The starting design was a 94-residue minibinder, modelled with its N-terminal loop and first two helices lying against a carrier domain-containing protein from Pseudonocardia.

Target sequence: MTTLTDDDARAIVLDALRAVAPGPELDALGPHDDLRDTLGLDSLDFLAVVRRVSERSGRRIEEDDYGRLGDLEGWVALLAGGG

Starting binder sequence: SVRVSDLTDEEIEAFVKYFGRLDPAKMAFYLARRIAAEGGVPPSKLRRIAESLAENLTPEQFDRFIAAVREFRAEHPDADVDEFLRILEEARAQ

Predicted complex (target, then binder):
Amino acid sequence: MTTLTDDDARAIVLDALRAVAPGPELDALGPHDDLRDTLGLDSLDFLAVVRRVSERSGRRIEEDDYGRLGDLEGWVALLAGGG
Amino acid sequence: SVRVSDLTDEEIEAFVKYFGRLDPAKMAFYLARRIAAEGGVPPSKLRRIAESLAENLTPEQFDRFIAAVREFRAEHPDADVDEFLRILEEARAQ
């Protein structure tokens, strides 16, 4: 129903990451930086991000998608690539 | 700020399938830390987690998970994971 631009998708993901792992590291995050290592996310933190992004985007995100969600580019491709 | 007590059955299954297959010991350390820090996780939630591990991991992966929870307890004697460990061992023993 909702069409997401890359910028909209990125904003949703960054908002979710900030809610789960607040800190200045997000301001310097590159599109290919490993999110778990850079932000210190454990597996429950990752699930919280998935939940928040799914709620905001309306997109169902399944465990088969998780391997592609290690960096910001992968997240944006998942959310915006459905266009 | 996800609470273990608030995980849905679907969320439990998804993270067990993905993280438990990838690195069961690392998942066990993270989960044990969160259970201990939260305190008061209902036994019914702990059982659902144990059931998901039994359903979705190989016996070898589940044994690695349990061993890692034992290691966490040994390294963090003030952390309360005894009930979780008891429930895990019961589920593994069938």
């Amino acid at each position: 129903m909702t069409t997401l631009t890359d910028d909209d998708a990125r904003a949703i993901v960054l908002d979710a990451l900030r809610a789960v792992a607040p800190g200045p590291e997000l301001d310097a995050l590159g599109p290919h930086d490993d999110l778990r290592d850079t932000l210190g996310l454990d597996s429950l933190d990752f699930l919280a991000v998935v939940r928040r992004v799914s709620e905001r985007s309306g997109r169902r995100i399944e465990e088969d998608d998780y391997g592609r969600l290690g960096d910001l580019e992968g997240w944006v491709a998942l959310l915006a690539g459905g266009g | 700020s996800v609470r273990v007590s608030d995980l849905t059955d679907e969320e439990i299954e998804a993270f067990v399938k993905y993280f438990g297959r990838l690195d069961p010991a690392k998942m066990a350390f993270y989960l044990a830390r969160r259970i201990a820090a939260e305190g008061g996780v209902p036994p019914s939630k702990l059982r659902r987690i144990a059931e998901s591990l039994a359903e979705n991991l190989t016996p070898e992966q589940f044994d690695r998970f349990i061993a890692a929870v034992r290691e966490f307890r040994a390294e963090h004697p003030d952390a309360d994971v005894d009930e979780f460990l008891r429930i895990l061992e019961e589920a593994r023993a069938q």

All structures and binding effects described here were computed, not measured. Target residues are called such throughout, and all others belong to the binder.

In the loop, V2 rested on target A48 and L7 on target L44. Along helix 1, F15 lay against target L44 and L47, F19 against target S43 and F46, and A14 and Y18 against target Y66, while E11 and K17 formed salt bridges with target R51 and E63, respectively. From helix 2, Y30 touched target D42, and R34 paired with target D42 and D45. This design served as the first lead.

The first candidate combined E11Y and F19N, replacing the glutamate paired with target R51 and the ring lying on target S43 and F46. Grafting these onto the current lead loosened its predicted grip. No reliable bound arrangement emerged, so the cost could not be divided between the lost charge and the lost hydrophobic surface.

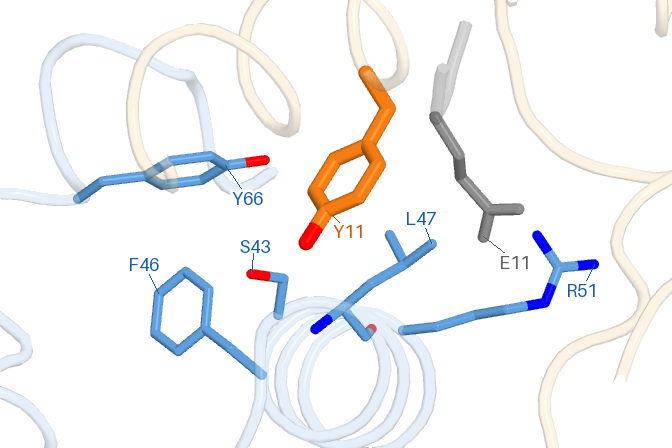
E11Y near target L47, R51 and Y66, with the old side chain in gray, the new one in orange and target residues in blue. Throughout, dashed lines are the polar contacts of just the one model drawn; a bond that most other predictions lack is treated as absent in the text.

E11D and F19V altered the same salt bridge and the same aromatic contact. With this pair, computed binding came out weaker than for the current lead. The binder could not be placed with confidence. Since charge and hydrophobic character were both conserved, reach or shape probably mattered at one or both positions.

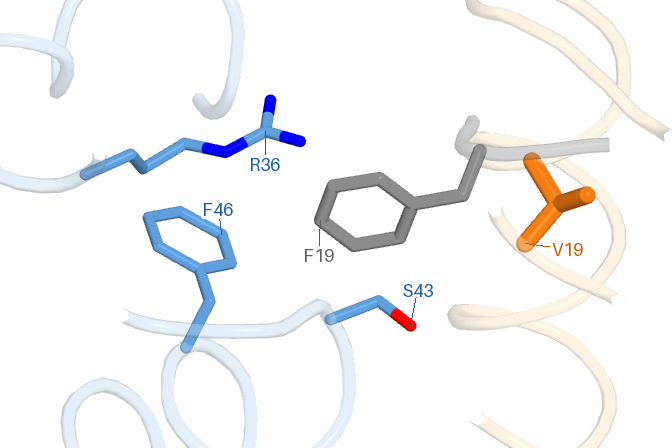
F19V, laid onto the starting pose, beside target R36, S43 and F46.

L22A trimmed a helix 1 leucine that only grazed target R36. The variant was predicted to keep about the same affinity, and it was not carried forward. The alanine made no lasting contact with the target, which suggested that the leucine had contributed little.

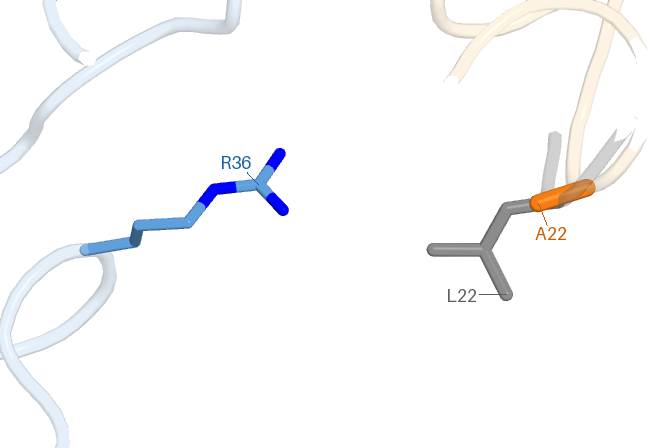
L22A beside target R36.

A14R and Y18T changed neighbours on one face of helix 1, where the alanine touched target Y66 and the tyrosine covered target Y66 and G67. Following these substitutions, the binder was predicted to bind more weakly. Its placement was uncertain, and either change could have been responsible.

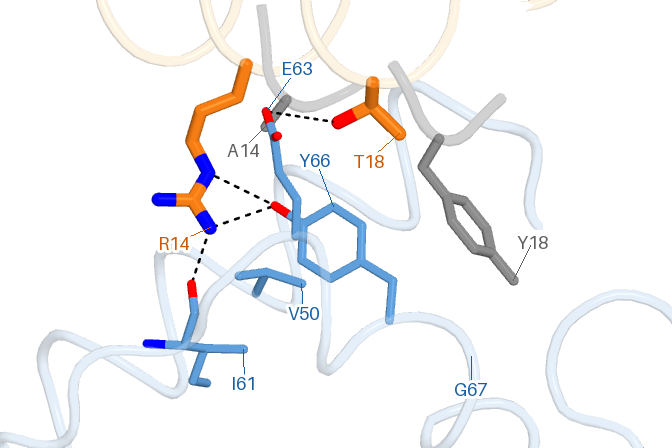
A14R and Y18T near target I61, E63, Y66 and G67.

Y18S alone removed the ring from target Y66 and G67 while retaining a hydroxyl group. If tested, this candidate would be expected to fall behind the current lead. No dependable complex was obtained, but a glycine leaves a helix surface open to a broad, flat side chain, and serine was probably too small to cover it.

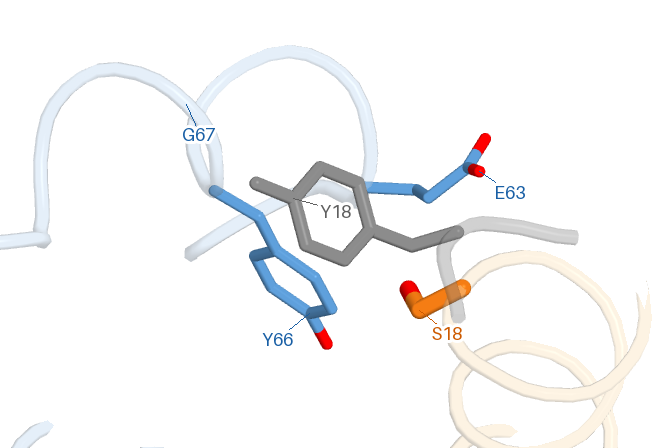
Y18S beside target E63, Y66 and G67.

Y18V offered the same patch, target Y66 and G67, a branched hydrocarbon in place of the ring. Introducing it weakened the current lead's modelled hold. The bound geometry was again unresolved. Taken with serine and threonine, valine suggested that hydrophobicity could not replace the length and flat face of tyrosine.

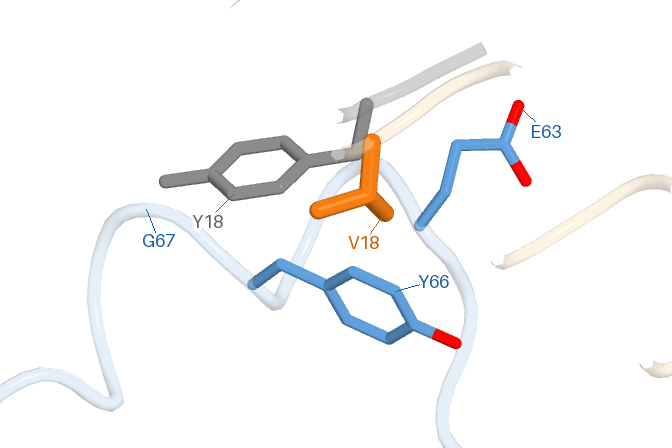
Y18V, laid onto the starting pose, beside target E63, Y66 and G67.

A14R was next made by itself, putting a long cation where a methyl group had met target Y66. With arginine there, predicted binding came out weaker than for the current lead. The calculation gave no trustworthy placement, so contacts could not explain why arginine was unfavorable in this background.

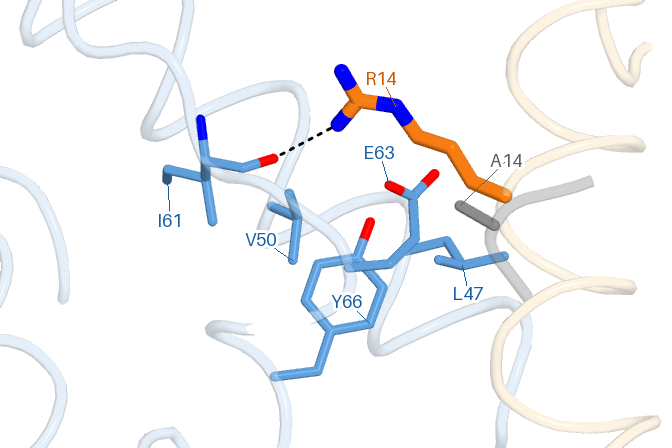
A14R among target L47, V50, I61, E63 and Y66.

Y30E exchanged the helix 2 tyrosine resting on target D42 for a glutamate. The variant gained greatly in predicted affinity and became the current lead. E30 still lay against target D42, but it also formed a salt bridge with target R36 and hydrogen bonds to the backbone and side chain of target S43. That serine begins a helix, where exposed backbone amides suit a carboxylate, and these partners probably outweighed the nearby negative charge. Elsewhere, D6 gained a backbone hydrogen bond to target R51, E10 paired with target R60, and F19 reached target Y66.

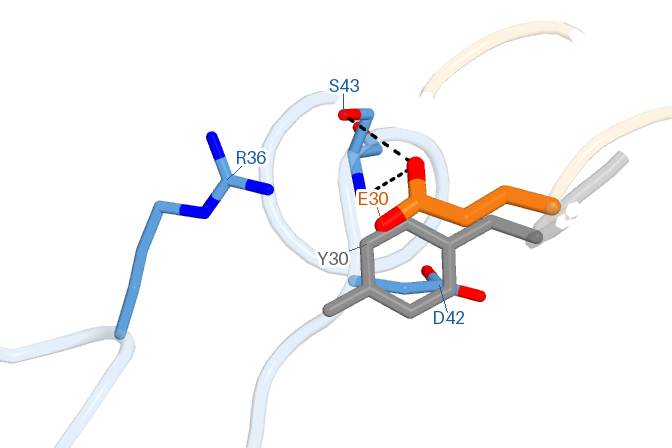
Y30E beside target R36, D42 and S43.

On this new background, K17N shortened a helix 1 lysine that lay against target E63. Following the substitution, the binder bound more weakly in the model. The asparagine scarcely reached that glutamate, so the length of lysine, its positive charge or both appeared to be useful.

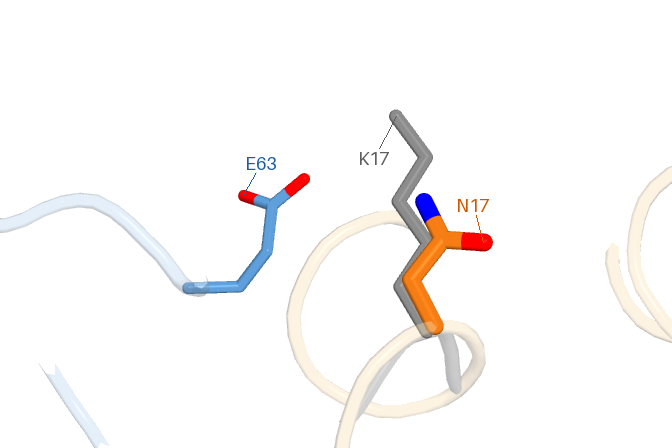
K17N beside target E63.

D6E and E11K both concerned target R51, which D6 held through a backbone hydrogen bond and E11 through a salt bridge. In a test, this candidate would be expected to finish far behind the current lead. E6 had no persistent partner, K11 merely brushed target L47, and K17 came away from target E63. Reversing the charge opposite an arginine was the likelier cause, although the substitutions were not separated.

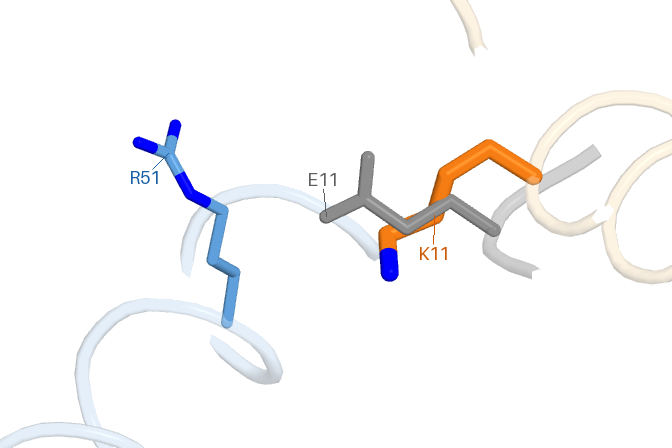
E11K beside target R51.

V2N and E11Q placed amides at the loop valine, which touched target L44 and A48, and at the glutamate paired with target R51. Adding them to the current lead loosened its computed grip. N2 retained only target A48, Q11 made a hydrogen bond in place of the salt bridge, and D6 lost its backbone bond. Poorer hydrophobic contact and weaker electrostatic attraction could each have contributed.

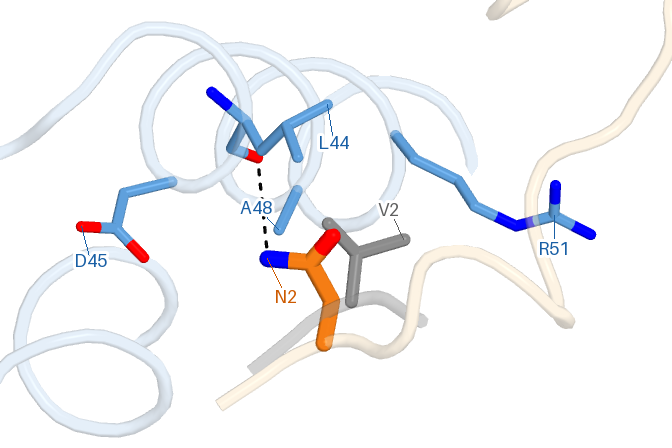
V2N near target L44, D45, A48 and R51.

F19S removed a ring that by now sat among target R36, S43, F46 and Y66. With serine there, predicted binding came out far weaker than for the current lead. S19 made no stable contact. Although Y18 now touched target F46, V2 lost target A48, D6 lost target R51 and E10 lost target R60. Such distant effects suggested that the phenylalanine helped to seat the whole binder.

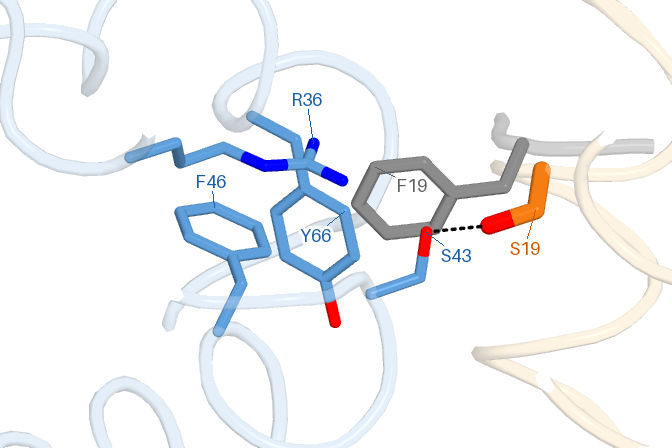
F19S among target R36, S43, F46 and Y66.

V2K put a positive charge in place of the valine on target L44 and A48. The variant suffered a large loss of predicted affinity. The lysine left that hydrophobic patch and lay near target R51, where repulsion was likely. The D6 backbone bond also disappeared, as did the salt bridges from E10 to target R60 and from R33 to target D42.

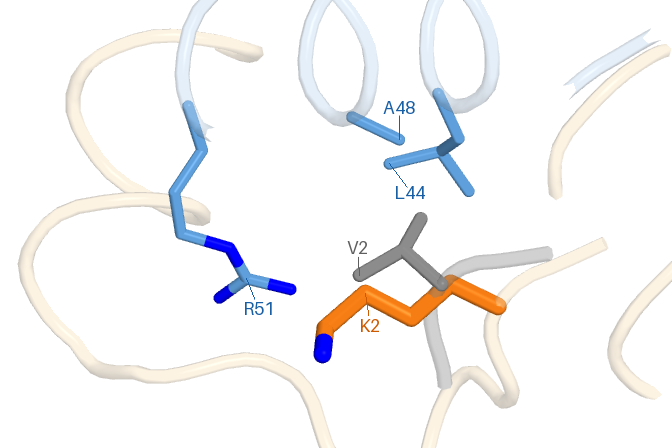
V2K near target L44, A48 and R51.

F19Y added a hydroxyl to the ring lodged among target R36, S43, F46 and Y66. Following this change, the binder was predicted to bind far more weakly. The tyrosine no longer touched target Y66, but it kept the other partners and hydrogen-bonded to target R36. These contacts did not account for so large a loss, though partly burying a polar group may have been costly.

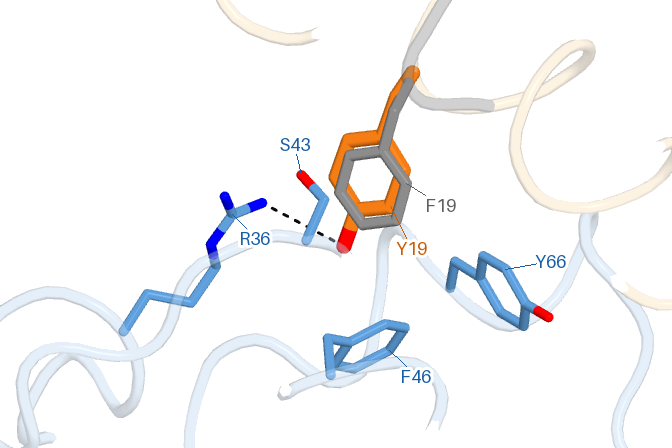
F19Y among target R36, S43, F46 and Y66.

A14R returned together with F15V, enlarging the alanine on target Y66 and shrinking the phenylalanine on target S43, L44 and L47. If tested, the pair would be expected to come out about level with the current lead, and it was not retained. R14 lay along target E63 and Y66 but approached the like charge of target R60, while V15 kept only target L47. Gains and losses may have cancelled. Arginine had been harmful in the starting design, and either F15V or the presence of E30 could have made the difference.

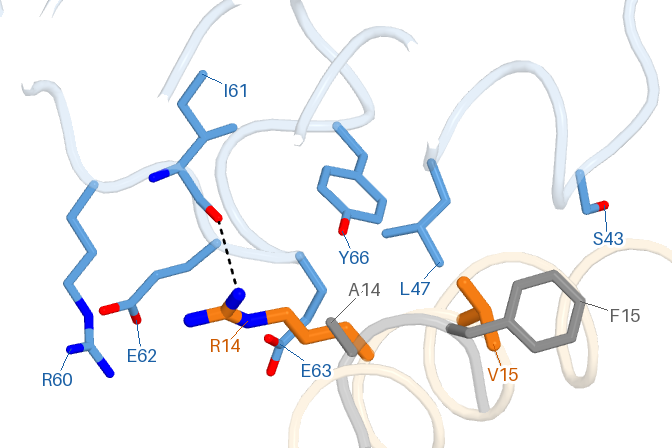
A14R and F15V near target S43, L47, R60, E63 and Y66.

E11T and L31Y replaced the salt-bridge partner of target R51 and a helix 2 leucine in glancing contact with target L44. Grafting them onto the current lead greatly loosened its predicted grip. Y31 settled against target L44, but T11 only skimmed target L44, L47 and R51, and D6, E10 and A14 each lost a contact. The result fitted a need for glutamate at position 11, without excluding a penalty from the bulkier Y31.

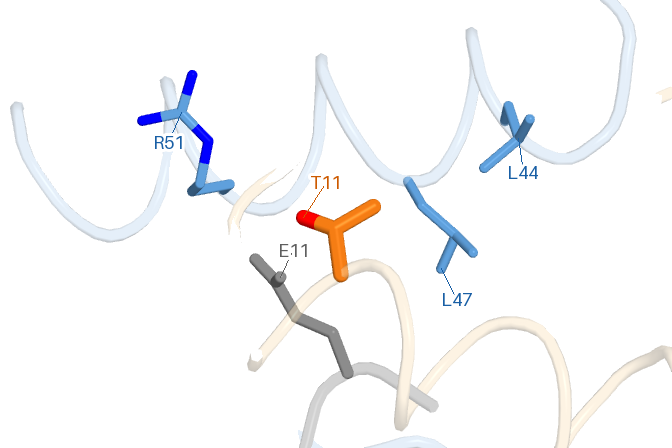
E11T near target L44, L47 and R51.

F15L exchanged the ring on target S43, L44 and L47 for a smaller aliphatic side chain. With leucine, computed binding came out stronger, and this candidate, which also carried Y30E, became the current lead. L15 kept target S43 and L47 but gave up target L44, while V2 gained contact with target R51. Leucine may have let the binder settle more comfortably, although the contacts offered no clear explanation.

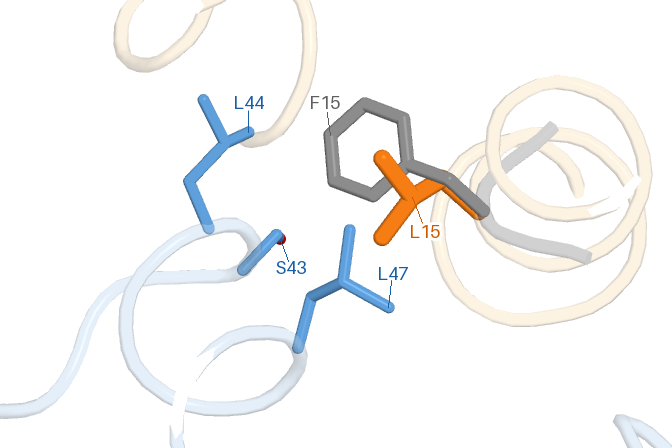
F15L beside target S43, L44 and L47.

A14K and L15Y then replaced the alanine, at this stage touching target E63 and Y66, and the new leucine on target S43 and L47. The variant gained predicted affinity and took over as the current lead. K14 lay along target E62, E63 and Y66, forming a salt bridge with target E62 and a hydrogen bond to the backbone of target I61. Y15 covered target S43, L44 and L47 and hydrogen-bonded to the serine. L7 also regained target L44, and K17 its salt bridge with target E63. The added polar bonds plausibly outweighed the like charges brought together, K14 near target R60 and E10 near target E62, but neither substitution could be credited alone.

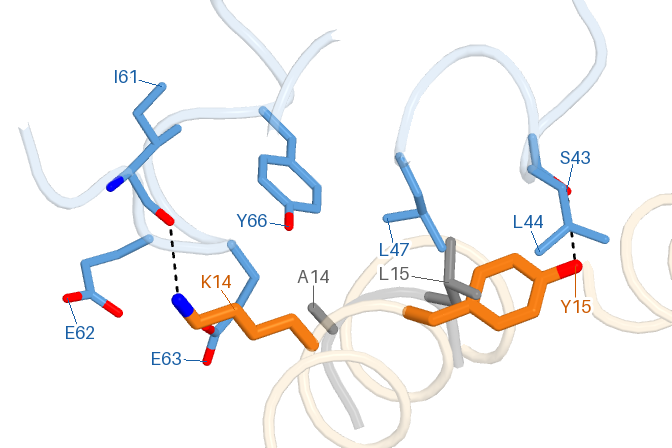
A14K and L15Y near target S43, L44, L47, I61, E62, E63 and Y66.

D6S changed the loop aspartate that made a backbone hydrogen bond to target R51. Following the substitution, the binder was predicted to bind about as strongly as before, and the current lead stood. Serine preserved that bond and added a side-chain hydrogen bond to the same arginine, which perhaps made up for the lost negative charge.

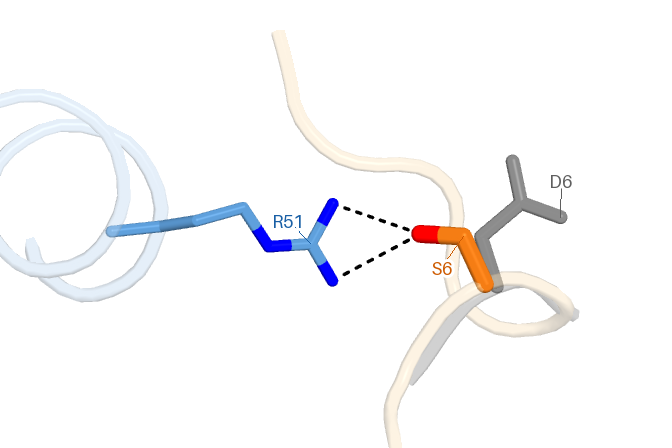
D6S beside target R51.

The best design overall thus differed from the start by A14K, F15Y and Y30E. Its interface was modelled with confidence, and its predicted binding was far stronger than that of the starting design.

Final binder sequence: SVRVSDLTDEEIEKYVKYFGRLDPAKMAFELARRIAAEGGVPPSKLRRIAESLAENLTPEQFDRFIAAVREFRAEHPDADVDEFLRILEEARAQ

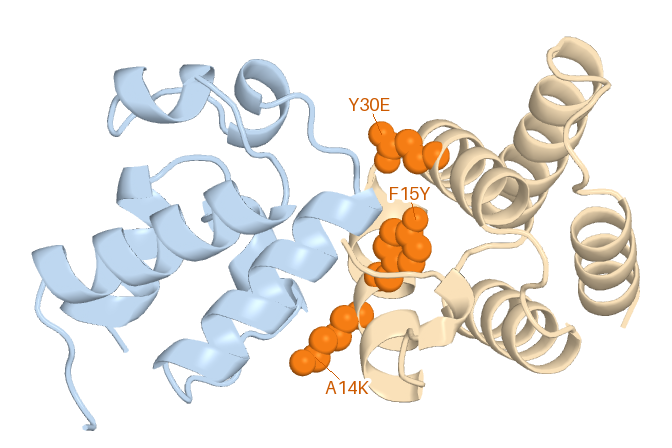
The final complex, with the target in pale blue, the binder in pale orange and the side chains from A14K, F15Y and Y30E as orange spheres.

Against this target, the predictions favored a hydrophobic centre bordered by well-matched charges. The centre called for phenylalanine at position 19 against target F46, tyrosine at 18 over target Y66 and G67, and a nonpolar residue such as valine at 2 on target L44 and A48. Position 15 was more accommodating: leucine improved on phenylalanine, and tyrosine did better still when accompanied by lysine at 14, which reached target E62.

At the border, the largest gain came from glutamate at 30, facing target R36 and S43. Lysine at 17 suited target E63, and the unvaried R33 and R34 paired with target D42, the latter also with target D45. Glutamate at 11 appeared to be the preferred partner for target R51, though it was never changed alone. The predictions argued against small side chains at 18 or 19, an added hydroxyl at 19, asparagine at 17, and positive charge near target R51, whether at position 2 or, less certainly, at 11.